# Design review: a minibinder for a PadR regulator domain

The target is the protein annotated as "transcription regulator PadR N-terminal domain-containing protein", possibly just one domain of it. The site centres on a helical surface, flanked by strands and loops.

Target sequence: MNIQFKKGVLNLCVLVLLDQKDRYGYELVQKISDQILISEGSVYPLLRRLTKEGYFTTYLQESTEGPSRKYYKLTDLGRTYLQEQLNEWKSFTNGVNTLIEESVKDDGTTISK

Starting binder, 63 residues: GLSREEKLKRAFDLAAEQAESEDDIIDLAVDYAEKADADFESDEEAEEFFARQFDEYLREVLQ

Predicted starting complex, target first:
Amino acid sequence: MNIQFKKGVLNLCVLVLLDQKDRYGYELVQKISDQILISEGSVYPLLRRLTKEGYFTTYLQESTEGPSRKYYKLTDLGRTYLQEQLNEWKSFTNGVNTLIEESVKDDGTTISK
Amino acid sequence: GLSREEKLKRAFDLAAEQAESEDDIIDLAVDYAEKADADFESDEEAEEFFARQFDEYLREVLQ
């Protein structure tokens, strides 16, 4: 899979998961890796960049039972960005699926010699 | 002397050793790299470097 395509998908995955609730970085790595093969190391620089761009804020949650964890939270700007990414994803996947269906349907009728 | 890439690698390794949370490693590594007169030429280069280093780090931790 192309590295730029994987990065675009990873953006969406992180945004979707944070829309559900605030999460810490390794929790995001685990949840995404449960569903798709990714560069797990790419999650942390992505979180840093999207936070710097204003899509997330962070807070530290102290724990007496383990290490302190940095939680990420969507901002209002982040929710707007998520909607844009979802709309683009839906348009992209619908277009690809249409082409795939046309190819399967035309396989026996588009025999070009 | 150490090359720029060798300085950046050492900065990451030291940051990974010193950070209390994986989420803090990049900022700490950037700080260490700056003190060693090593810096990234672009945000894109930095992200690619950290993704590679984190992949290796996580692989070792997840053993």

The binder's second and third helices lie against target residues that include Y26, the stretch from S39 to R49, K70 and Y72. However plausible they look, all structures and binding effects here are computed, not measured. Each round mutates the baseline, the best design so far, and its mutations are dropped unless the variant replaces that baseline.

## Round 1

Given E22L, A51L and D55H, the variant is expected to bind far less well than the baseline. No reliable pose emerges. Binder E22 hydrogen-bonds to target Y44, and D55 to target S39 and the E40 and G41 backbone. Losing those bonds could hurt, as could leucine crowding target S42.

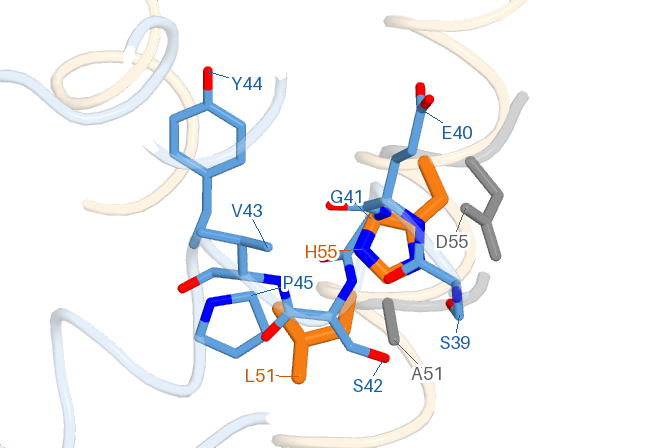
A51L and D55H near target S39 to P45, with the variant laid onto the earlier pose (old side chains gray, new orange, target blue). Dashes in these pictures mark polar contacts in a single prediction; the text counts only contacts that most of the models share.

## Round 2

If D24E and V30A were made, binding would probably be compromised. Binder D24 forms a salt bridge with target K70, while V30 only grazes target R48. Glutamate keeps the charge, so its extra length may matter, but the variant's placement is too uncertain to tell.

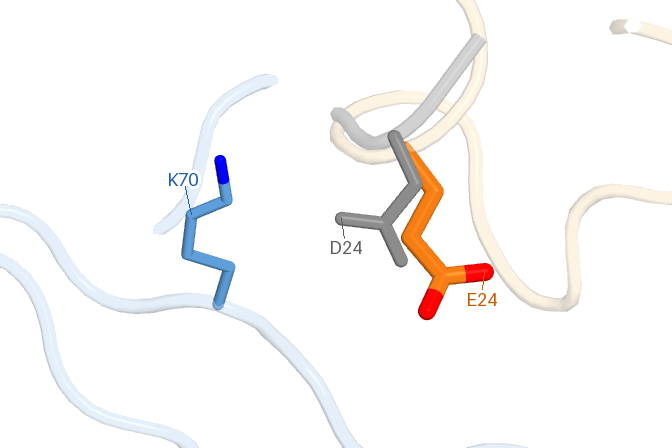
D24E beside target K70.

## Round 3

With D23T, D27Y and F50Q engineered in, the target is predicted to find the binder a much looser partner. The docking becomes uncertain. Binder D23 hydrogen-bonds to target Y72 and D27 pairs with target R48, so removing these acids is a likely cost. F50 hardly meets the target but may support the binder's fold.

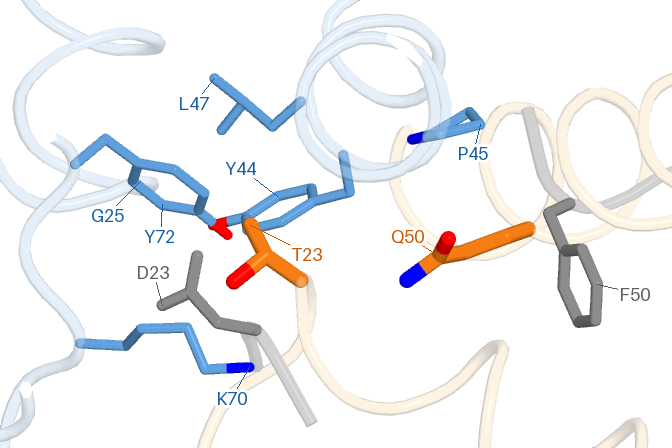
D23T and F50Q near target Y44, P45, K70 and Y72, with the variant laid onto the earlier pose.

## Round 4

Applied together, E22F, D24N and E47Y are predicted to be highly detrimental to binding. No dependable pose is found. Neutral residues at binder 24 and 47 cannot form the salt bridges to target K70 and R49, and phenylalanine cannot keep E22's hydrogen bond.

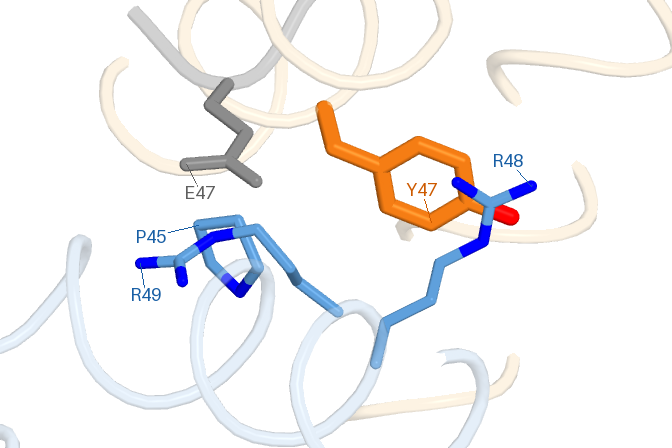
E47Y near target P45, R48 and R49, with the variant laid onto the earlier pose.

## Round 5

In the D23N, E47L, A51D variant, the modelled interaction is greatly weakened. The binder has no clear placement. It gives up charge beside target K70 and R49, and gains a possibly ill-fitting carboxylate where alanine rests on target S42.

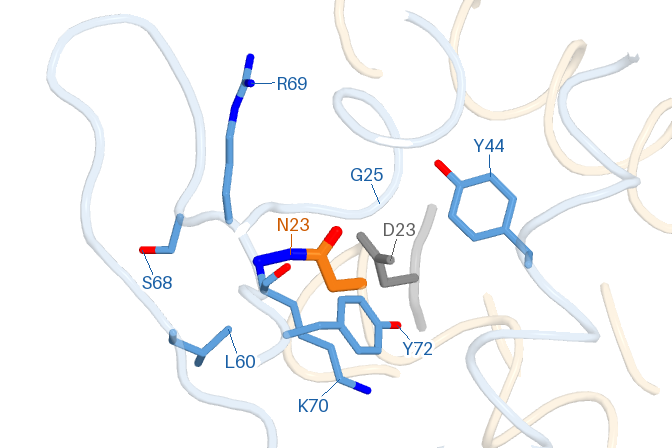
D23N among target Y44, K70 and Y72.

## Round 6

The E20Q, E22W, L58F variant shows a predicted affinity gain and becomes the baseline. Binder W22 trades a hydrogen bond to target Y44 for packing against both Y26 and Y44. F58 lies against target E40, G41 and Y44, where leucine met Y26 and E40. Q20 makes no lasting contact, and I26 loses touch with target Y44. Aromatic packing around the tyrosines plausibly explains the gain, though no mutation is tested alone.

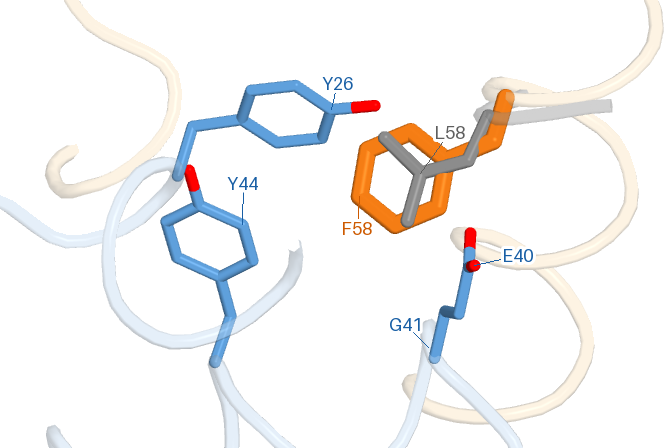
L58F against target Y26, E40, G41 and Y44.

## Round 7

Given I26Y and D55H, the variant is expected to fall far short of the baseline in binding. Its pose is unresolved. Tyrosine may be too bulky where binder I26 fits against target P45 and R48, and histidine may not reproduce D55's hydrogen bonds.

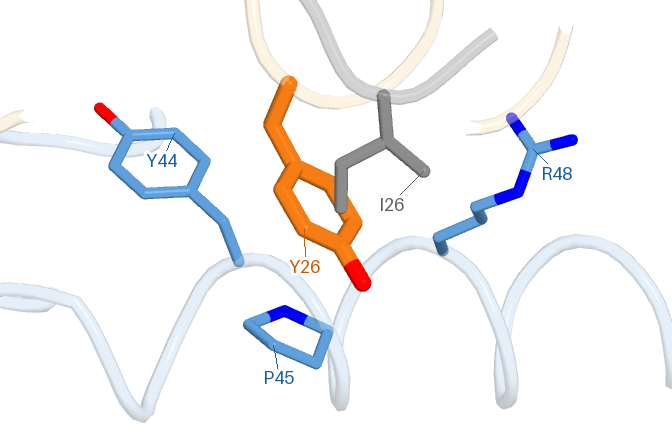
I26Y beside target Y44, P45 and R48.

## Round 8

If D55L and L62M were made, binding would probably suffer badly. No trustworthy pose results. Methionine keeps binder 62 hydrophobic near target Y26, so the stronger suspect is L55, whose side chain cannot hydrogen-bond to target S39 or the G41 backbone.

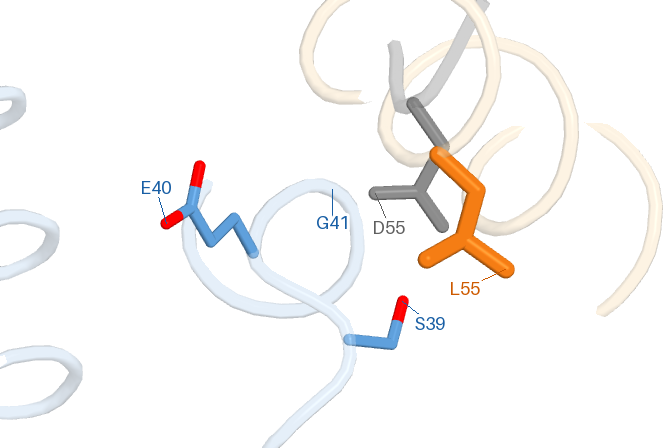
D55L near target S39, E40 and G41, with the variant laid onto the earlier pose.

## Round 9

Carrying D23E, E44D and E48S, the binder is predicted to be a far looser partner. It cannot be placed with confidence. Binder E44 and E48 merely brush target K7, whereas D23 nestles among target Y44, K70 and Y72. A longer acid may not fit there.

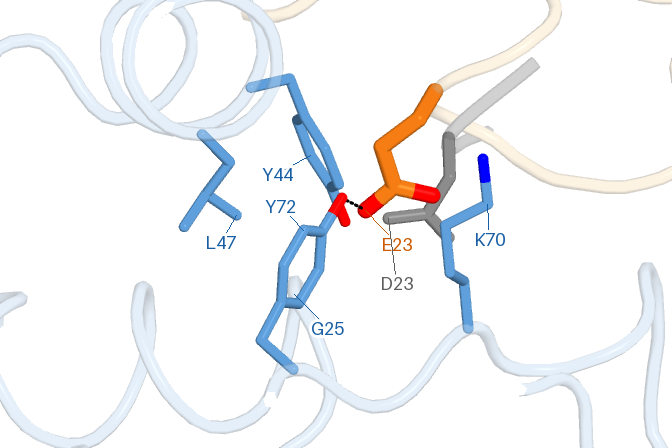
D23E among target Y44, K70 and Y72.

## Round 10

Applied to the baseline, E47A, A51D and D55K are predicted to harm binding severely. Again the docking is unclear. Alanine removes the salt bridge to target R49, aspartate may crowd target S42, and lysine cannot accept hydrogen bonds from the target backbone as D55 can.

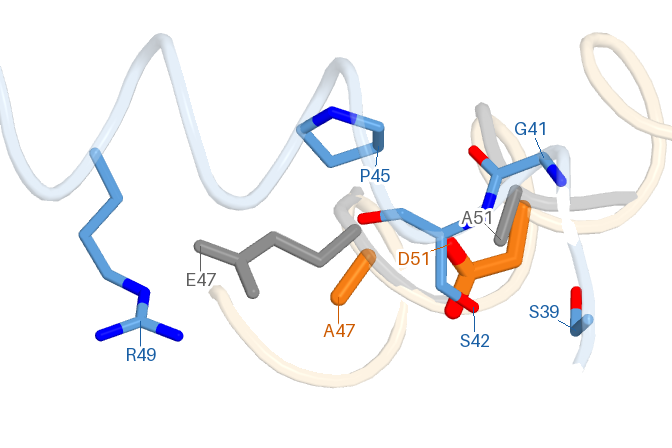
A51D and E47A near target S42, P45 and R49, with the variant laid onto the earlier pose.

## Round 11

In the W22M, I26W, D27W variant, the computed interaction is much weaker. No convincing pose remains. Methionine removes the ring lying against target Y26 and Y44, while the new tryptophans may overfill the space by target R48, which also loses its salt bridge.

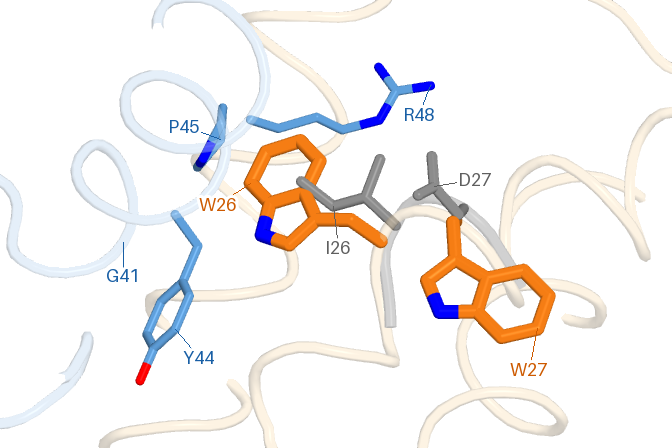
I26W and D27W near target Y44, P45 and R48.

## Round 12

The D24F, F58L variant shows a large predicted affinity loss. The binder shifts: F24 only skims target S68 instead of pairing with K70, and L58 has no stable contact. Binder D23 and D27 also stop packing against target Y72 and R48, although I26 regains Y44. Removing anchors on both helices probably lets the binder slide.

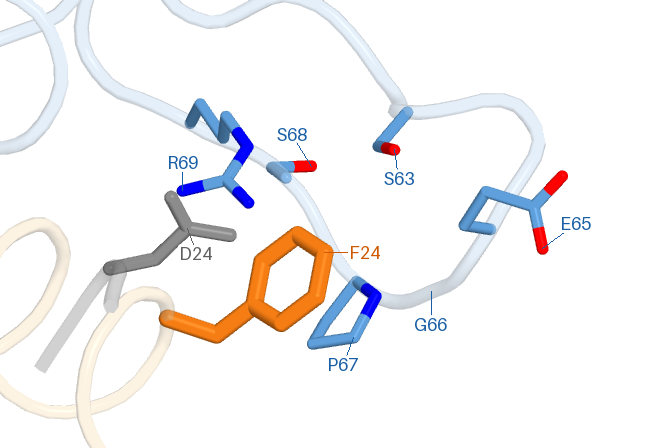
D24F near target P67, S68 and R69, with the old binder laid onto the new pose.

## Round 13

Given F54L, N62 in place of L62 (L62N) and Q63R, the variant is expected to surpass the baseline in binding, and it is carried forward. Binder L54 keeps phenylalanine's contacts with target G41 and Y44, while I26 regains Y44 and D55 now packs against target S39. The smaller residue may let its neighbours settle closer. N62 largely lets go of target Y26, and R63 makes no lasting contact.

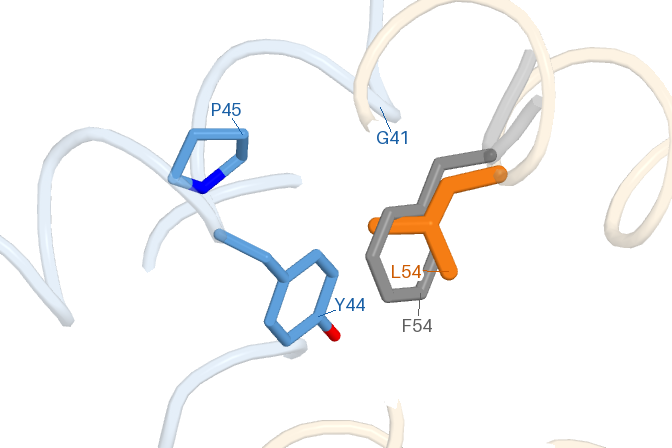
F54L beside target G41, Y44 and P45.

## Round 14

If D27E, E47D and L54I were made, binding would probably be seriously compromised. Both acids keep their salt bridges, to target R48 and R49, and I54 still meets target G41 and Y44. Target Y26 exchanges binder W22 for F58, and D47 no longer packs against R49. These modest changes do not explain so large a drop.

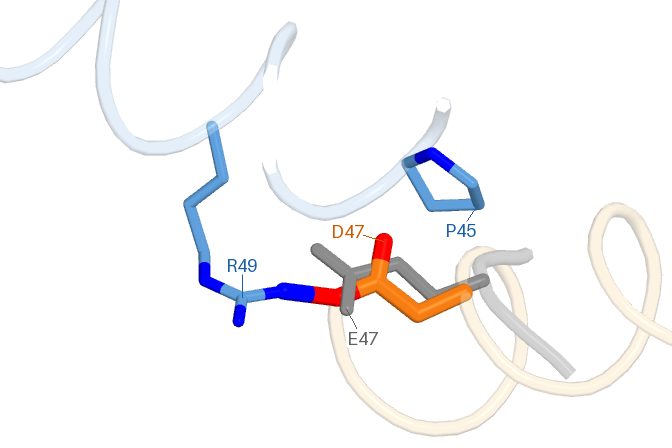
E47D beside target P45 and R49.

## Round 15

With E47D and N62L engineered in, the target is predicted to find a tighter partner, which becomes the baseline. Binder L62 restores packing on target Y26, D47 holds the salt bridge to target R49, and Q20 gains contact with target L60. E47D also appears in round 14, so that loss probably involves D27E or L54I.

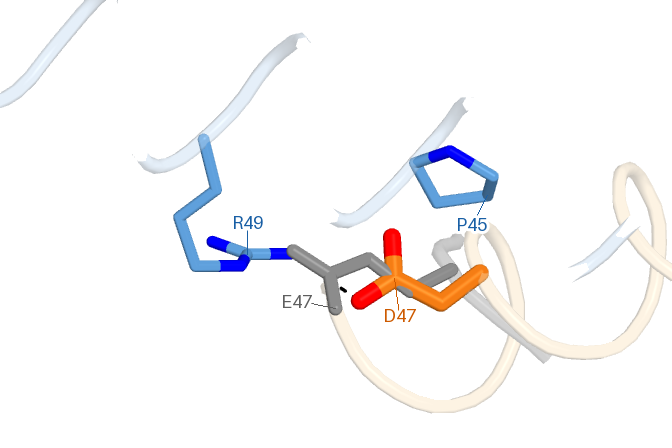
E47D next to target P45 and R49.

## Round 16

Applied together, D47E and L54F are predicted to be strongly detrimental to binding. Both restored residues keep the same target partners. Elsewhere, binder F58 gains target G41, but Q20 loses target L60 and its backbone hydrogen bond to S68, and W22 loses P67. The larger side chains may tilt the binder away from that loop.

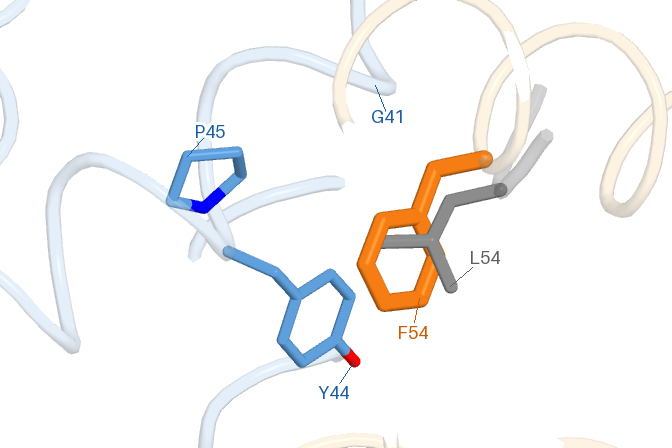
L54F beside target G41, Y44 and P45.

## Round 17

In the Q20R, D55A, F58Y variant, the modelled interaction is sharply weakened. The pose is in doubt. Alanine cannot make D55's hydrogen bonds to target S39, E40 and G41. Tyrosine adds a hydroxyl to a packed position, and arginine may disturb Q20's fit against target L60.

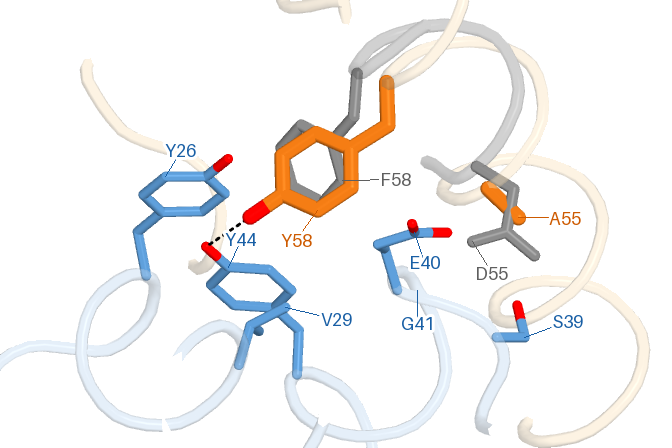
F58Y and D55A near target Y26, S39, E40, G41 and Y44.

## Round 18

The I26M, D27Q, E48Y variant shows a large predicted affinity loss. No secure pose is found. Glutamine gives up the salt bridge to target R48, and flexible methionine may fit target Y44 and P45 less snugly than isoleucine. Binder E48 has no lasting target contact to lose.

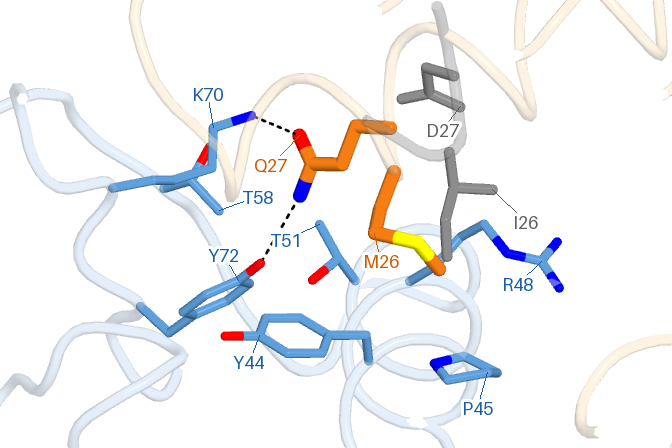
I26M and D27Q near target Y44, P45 and R48.

## What the target wants

The best design comes from round 15 and carries E20Q, E22W, E47D, F54L, L58F and Q63R. Its interface is confidently modelled, and it is predicted to bind far better than the start.

Final binder: GLSREEKLKRAFDLAAEQAQSWDDIIDLAVDYAEKADADFESDEEADEFFARQLDEYFREVLR

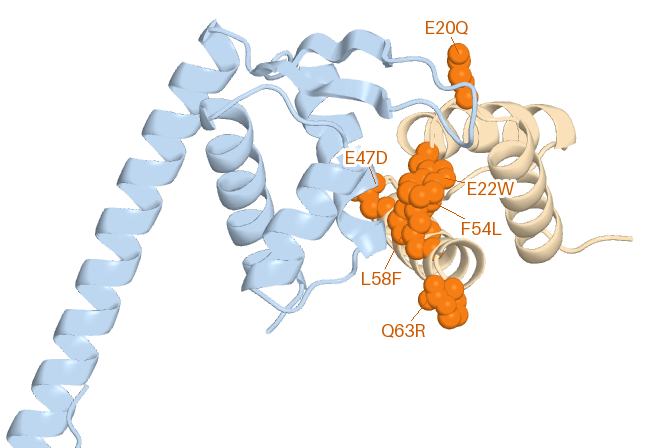
The final complex, with the target pale blue, the binder pale orange and side chains that differ from the start as orange spheres.

The predictions favor hydrophobic cover for target Y26, G41, Y44 and P45: aromatic W22 and F58, with aliphatic I26, L54 and L62. Around this they favor short acids, with binder D23 at target Y72, D24 at K70, D27 at R48 and D47 at R49. Binder D55 bonds to target S39 and the adjoining backbone, and every variant replacing it fares far worse. Small A51 suits target S42, while Q20 reaches target L60 and S68.

The predictions argue against removing those acids, lengthening them, or adding bulk at binder 26, 51 and 54. Because every round combines mutations, these preferences remain inferences about individual positions.